# Reshaping a minibinder against prolyl 4-hydroxylase

Our target was prolyl 4-hydroxylase from Comamonadaceae.

Target sequence: MVEALRARVAGLDWADIAAQLDAEGCAVLSGLLDAAQVRALAALCGQPGLWPGWVAALQAALYARLVPVANAWGARLARPVRHPAALVRGGDPRPHCLRTGDDLPLQHGSEEAQAFPLQLDILLSTPGEDFTGGAMVLTEQRPRMQSRPIVLPLRCSDIALFAVAERPHAGTRGDYTVRLRHGIARVRSGQRLGLALRLDKAV

Starting minibinder: MLEKKIRKRAKKAKKKFPDHKIEVTVYDENVASIYVTRPDKSVQLQLIFDADGDLLLVLIIINGELEETNLTFEELGLDD

Structure prediction before any mutation:
Amino acid sequence: MVEALRARVAGLDWADIAAQLDAEGCAVLSGLLDAAQVRALAALCGQPGLWPGWVAALQAALYARLVPVANAWGARLARPVRHPAALVRGGDPRPHCLRTGDDLPLQHGSEEAQAFPLQLDILLSTPGEDFTGGAMVLTEQRPRMQSRPIVLPLRCSDIALFAVAERPHAGTRGDYTVRLRHGIARVRSGQRLGLALRLDKAV
Amino acid sequence: MLEKKIRKRAKKAKKKFPDHKIEVTVYDENVASIYVTRPDKSVQLQLIFDADGDLLLVLIIINGELEETNLTFEELGLDD
Repeated sequence: MVEALRARVAGLDWADIAAQLDAEGCAVLSGLLDAAQVRALAALCGQPGLWPGWVAALQAALYARLVPVANAWGARLARPVRHPAALVRGGDPRPHCLRTGDDLPLQHGSEEAQAFPLQLDILLSTPGEDFTGGAMVLTEQRPRMQSRPIVLPLRCSDIALFAVAERPHAGTRGDYTVRLRHGIARVRSGQRLGLALRLDKAV
Repeated sequence: MLEKKIRKRAKKAKKKFPDHKIEVTVYDENVASIYVTRPDKSVQLQLIFDADGDLLLVLIIINGELEETNLTFEELGLDD
């Protein structure tokens, strides 16, 4: 299981993913989890601290691929922190179950230089069947401009990959800083189940 | 069509808030905004819509600082 998962992570088009992150601050990762893995995660969301070992392997594999992006962003923002090449122990996954009327308010991650600038969120339920509404939304704020929203088109098992605090953006006169927020829009019907997969060290 | 739906809603907003600046931005086929800005620019609402033209979020910006809210169309007086 772990070796097959590592192979699926390695098989993603990381050059394209890095380009999407540089352009939009986000990407959708598909095909990493099968239906049985999704059911296992969904079943464990009520039981914190019981995550299977392959979850840690997934965290570590994705982290290793994202370190070059994180380091390049730090350099472009004049924050030359080199993130560790490997994630020894990631933070515990954080489930979120959103019922009708619930949301996750827009939030902004840590701007500390050592903070990892990207997060993951796994959709564990099926849009249109298990819930309606509940879209994953980013907003980006460029200097002296209106906030720009981005809607991530997630299907069950997809993993949202997104910037959480600040990222560089290429401008005509060099890089400028873009501030990111992320959240989940109001669930209009049903229940939306998701799992935040952390790329920062365990506390 | 998303743009047509959103521009129709913007016209209703202009009727209810004739002194406010109303702007429509369609970013792609999946998301659009209506911005409603007070004449003194101290307060701006950003209404964010999905591909179906359903309201996703309402953001309140006060003096350039975001104050997120979960207002509905009814609370804004923009319901159909």

Every structure and binding outcome here was computed by a predictive model, not measured.

## Q46L+L55F

Each variant was compared with the template, the best design so far, initially the starting sequence. In that binder, Q46 lay against target S147 and hydrogen-bonded to its backbone, while L55 had no lasting contact.

Our model suggested that Q46L+L55F did not appreciably affect recognition of the target, so the template stayed. L46 lost the hydrogen bond, but the F55 backbone gained one to target R188, and binder E74 formed a salt bridge with target R186. Gains and losses may have cancelled.

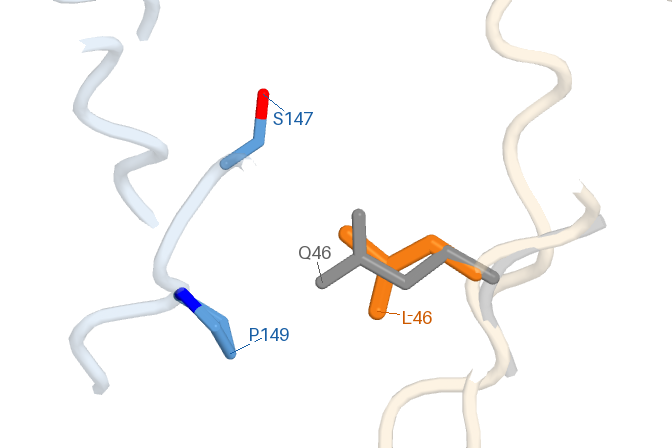
Q46L beside target S147 and P149, with the old side chain gray, the new one orange and target residues blue. In every panel, a dashed line is a polar contact in that particular model; the text follows the consensus of the predictions, so the two can differ.

## L56R+E68Y

Binder L56 rested on target A185. Binder E68 touched target P105 and L106, hydrogen-bonded to the L106 backbone, and sat near the similarly charged D103.

If L56R+E68Y was made, binding was likely to be far poorer. The model could not place this binder reliably, leaving no new contacts to interpret. Perhaps a long, charged arginine suited the small nonpolar alanine badly, though the tyrosine could equally have been responsible.

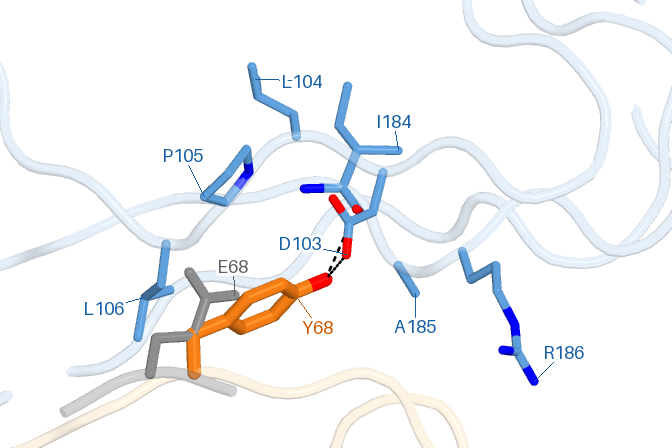
E68Y with target residues including D103, P105 and L106.

## Y27L+N70Y

The ring of binder Y27 covered target R148 and P149, while binder N70 hydrogen-bonded to target D103 and, through its backbone, R186.

Carrying Y27L+N70Y, the binder formed a weaker predicted interaction than the template did. L27 reached only P149, and Y70 found no stable partner. New contacts elsewhere apparently could not make up for the lost ring and hydrogen bonds.

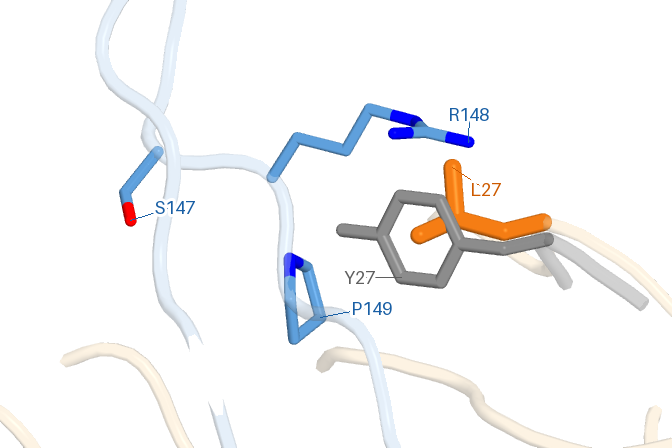
Y27L beside target S147, R148 and P149.

## Q44K+L66D

Binder Q44 only grazed target Q146, and binder L66 leaned on target R181.

Seemingly, the Q44K+L66D variant's predicted affinity was higher than the template's, and it became the new template. K44 hydrogen-bonded to Q146, while D66 formed a salt bridge with R181 and a hydrogen bond with target S147. Notice that a positive arginine now faced a negative partner instead of a greasy one. Together, these bonds probably outweighed the hydrogen bonds lost from binder E23 and Y35.

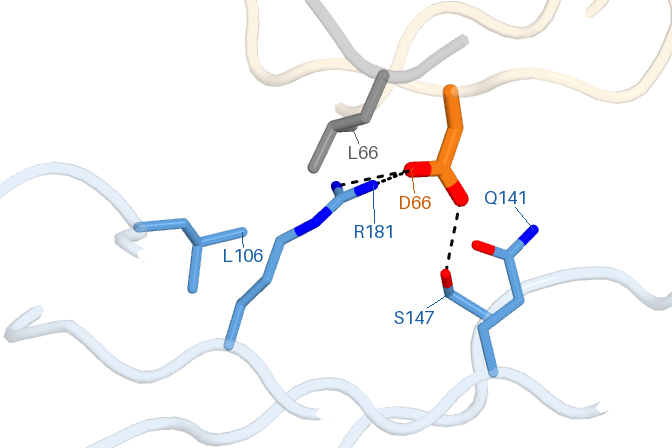
L66D among target L106, Q141, S147 and R181.

## N30Y+L59T

Binder N30, in a loop, touched target V151. Binder L59, on the fourth strand, brushed target L106, T139 and S147.

Against the template, N30Y+L59T likely lost on binding, and by a wide margin. Y30 reached both V151 and target P153, but T59 fell out of steady contact, and binder K44 lost its bond to target Q146. The leucine may have filled space that a shorter, polar threonine could not, although this pair alone could not tell us which mutation mattered.

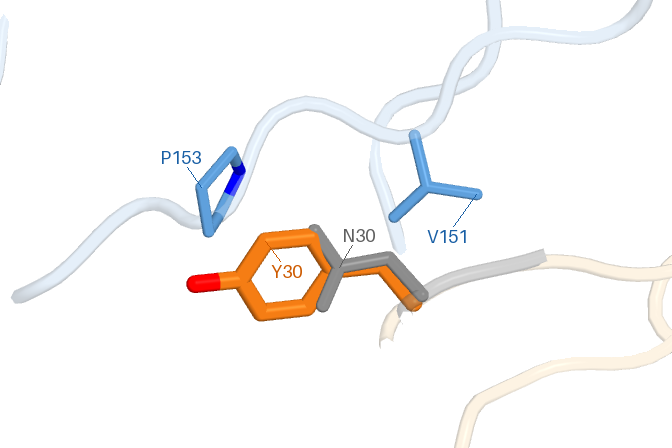
N30Y beside target V151 and P153.

## D54M+I61Q

Binder D54 lay against target R188, and binder I61 just reached target Q146.

Our model suggested that D54M+I61Q hindered recognition of the target. M54 still met R188, and Q61 skimmed target M145 and Q146. Elsewhere, binder D66 traded its salt bridge with target R181 for hydrogen bonds to target Q141 and the S147 backbone, and binder K44 let go of Q146. Disturbing that polar network was a plausible cause.

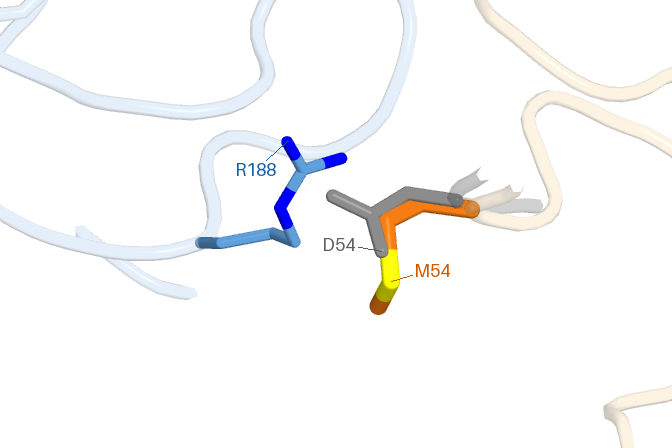
D54M next to target R188.

## D54N+L56A

Again binder D54 began against target R188, with binder L56 resting on target A185.

With D54N+L56A in place, binding was expected to be better, and both mutations joined the template. N54 kept the R188 contact, while A56 only grazed target V137 and A185. Binder D50 gained a contact with target A135, and binder L57 lost one with V137. A smaller residue at 56 may have let the neighboring loop settle against the target, but neither mutation was tested alone.

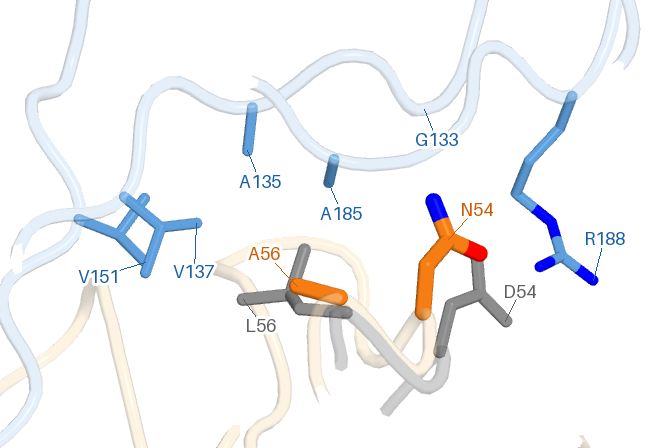
D54N+L56A with target residues including A135, V137, A185 and R188.

## N30F+D50M

In the updated template, binder N30 touched target V151 and P153, and binder D50 touched target A135 and V151.

Carrying N30F+D50M, the binder was predicted to hold the target far more weakly than the template did. Both new side chains kept the same partners, and binder L57 even regained target V137, so the contacts did not explain the drop. Matching nonpolar side chains to a nonpolar surface was no guarantee of improvement.

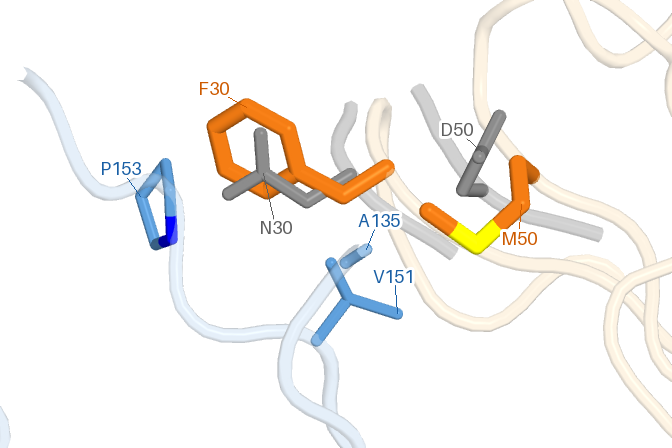
N30F+D50M beside target A135, V151 and P153.

## N30Y+K44Q

Binder N30 sat against target V151 and P153, and binder K44 hydrogen-bonded to target Q146.

The N30Y+K44Q variant's modelled affinity seemed about the same as the template's, so the template was kept. Y30 and Q44 preserved those contacts, although binder D50 slipped off target A135. Position 44 apparently needed a hydrogen-bonding group more than a charge. The tie also pointed toward L59T as the trouble in N30Y+L59T.

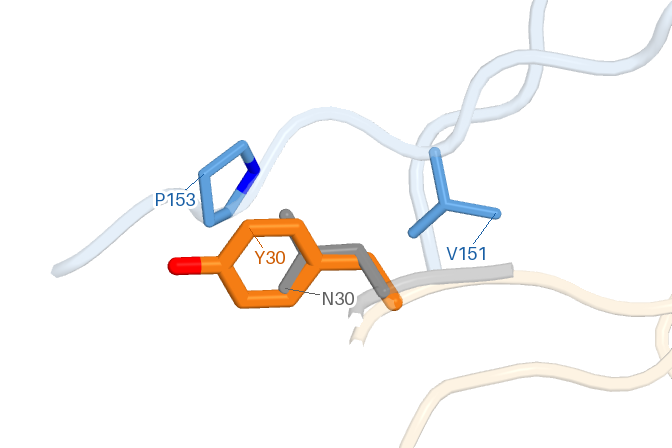
N30Y with target V151 and P153.

## K44N+I48L

Binder K44 bonded to target Q146, while binder I48, on the same strand, pressed against target P149.

Against the template, K44N+I48L was predicted to lose on binding. L48 still met P149, but N44 had no lasting contact, and binder D50 left target A135. Asparagine is shorter than lysine or glutamine and probably could not span the gap, though the altered branching at 48 may also have mattered.

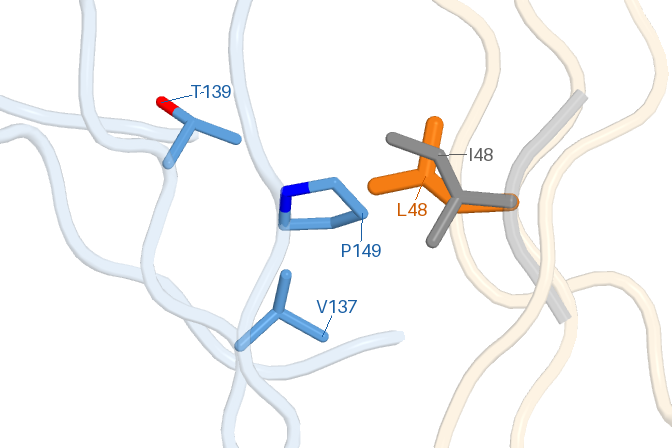
I48L near target V137, T139 and P149.

## Y35L+L59H

Binder Y35 lay against target Q146, and binder L59 lightly touched target L106, T139, S147 and R181.

Our model suggested that Y35L+L59H severely hindered recognition. L35 retained Q146 and H59 settled on T139, but binder K44 lost its hydrogen bond to Q146 and binder D66 its salt bridge to R181. Both replacements of L59 had now accompanied large losses, suggesting that even a lightly touching leucine could support the polar bonds nearby.

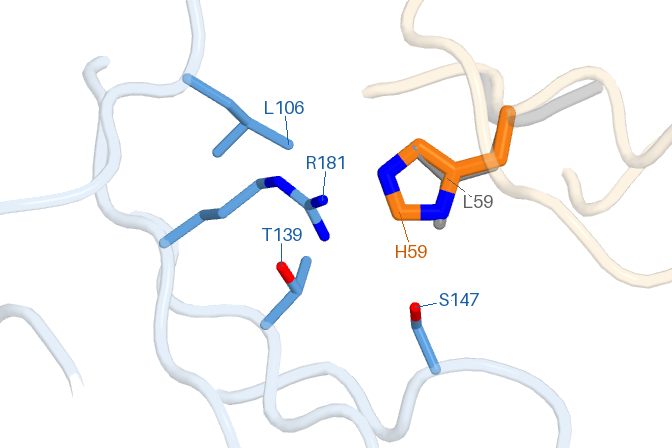
L59H among target L106, T139, S147 and R181.

## S33M+Y35T

On the binder's second strand, S33 skimmed target P149 and Y35 leaned on target Q146.

If S33M+Y35T was made, binding was likely to be poorer. M33 made fuller contact with P149, but T35 no longer reached the target consistently, and binder K44 lost Q146. That bond disappeared with both replacements of Y35, so the ring may have helped hold Q146 in position.

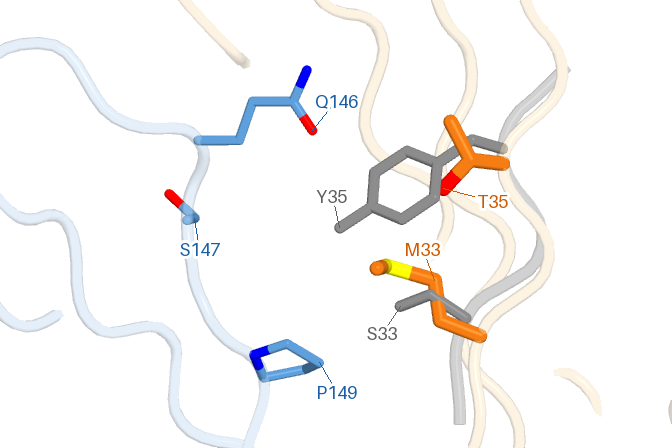
S33M+Y35T beside target Q146, S147 and P149.

## N30Y+L71M

Binder N30 touched target V151 and P153, whereas binder L71 had no regular partner on the target.

Carrying N30Y+L71M, the binder formed a predicted interaction that roughly matched the template's, and neither mutation was kept. Y30 met the same two residues, and M71 remained unengaged. Another apparently tolerated ring at 30 made D50M the likelier culprit in N30F+D50M.

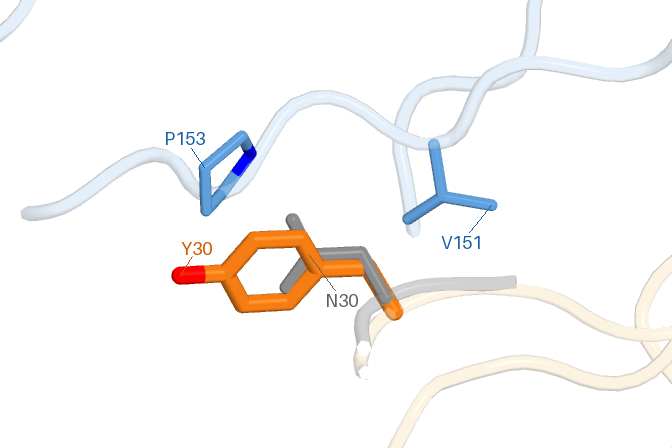
N30Y alongside target V151 and P153.

## V31W+I48D

Binder V31 and I48 both pressed on target P149, with V31 also touching target V151.

Seemingly, the V31W+I48D variant's computed affinity was far lower than the template's. No reliable bound arrangement emerged. A bulky tryptophan could have crowded this nonpolar patch, and burying an aspartate without a partner is costly, so either mutation might have spoiled the fit.

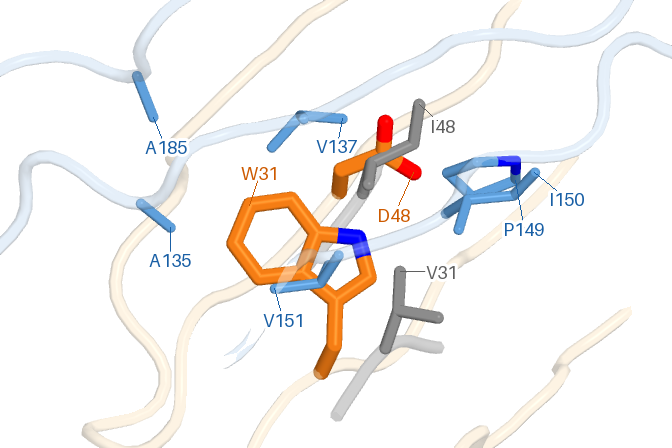
V31W+I48D with target residues including V137, P149 and V151.

## Y27E+D50W

Binder Y27 covered target R148 and P149, and binder D50 rested against target A135 and V151.

Against the template, Y27E+D50W likely lost heavily on binding. Yet E27 formed a salt bridge with R148 and still touched P149, while W50 kept both of the aspartate's partners. The contacts offered no clear explanation. Perhaps the salt bridge could not replace a broad ring, or position 50 disfavored larger nonpolar residues, as the methionine variant had also hinted.

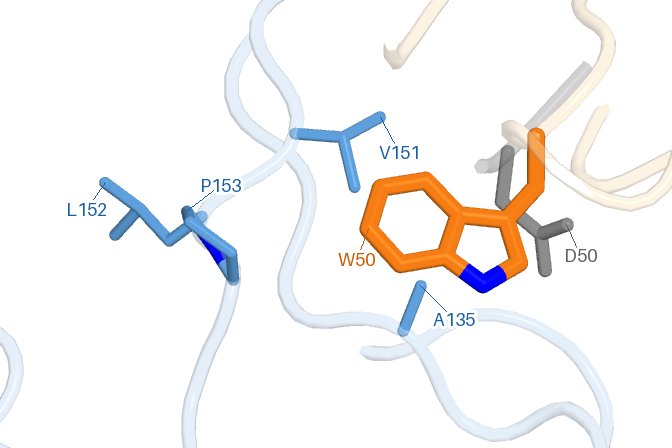
D50W near target A135, V151, L152 and P153.

## The final design and what the target wanted

The best design overall carried Q44K+D54N+L56A+L66D. It was predicted to bind far better than the starting design, with a confidently modelled interface.

Final sequence: MLEKKIRKRAKKAKKKFPDHKIEVTVYDENVASIYVTRPDKSVKLQLIFDADGNLALVLIIINGEDEETNLTFEELGLDD

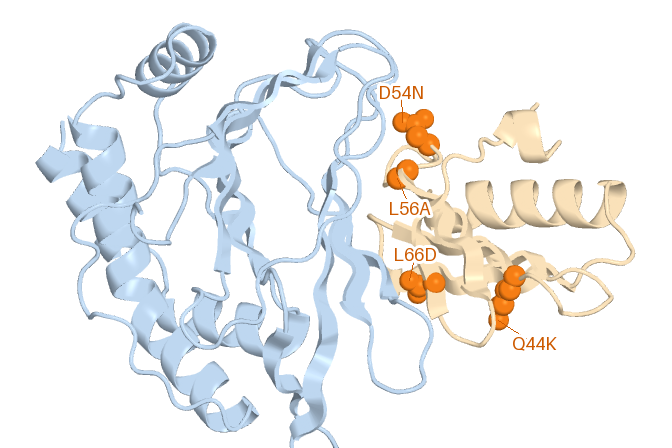
The final complex, with the target pale blue, the binder pale orange and side chains that differ from the start as orange spheres.

So what should we take away? Because mutations came in pairs, lessons about single positions remain inferences. The predictions favored nonpolar cover over target P149 and V151, supplied by the binder's aromatic Y27 and compact V31 and I48. Around target L106, they favored keeping binder L57 and L59.

Alongside that cover, they favored a polar network: an aspartate at binder position 66 for target R181 and S147, and a long hydrogen-bonding side chain at 44, lysine or glutamine, for target Q146, with binder Y35 beside it. Binder Q46 and E68 added bonds to the target's backbone. Near target A135, A185 and R188, the preferred binder residues were modest in size: D50, N54 and A56.

The predictions argued against extra bulk or charge at binder positions 31 and 48, large nonpolar residues at 50, polar replacements at 59, a short side chain at 44, and removing the rings at 27 and 35. Above all, they favored keeping the nonpolar cover and the polar network intact together over simply adding contacts.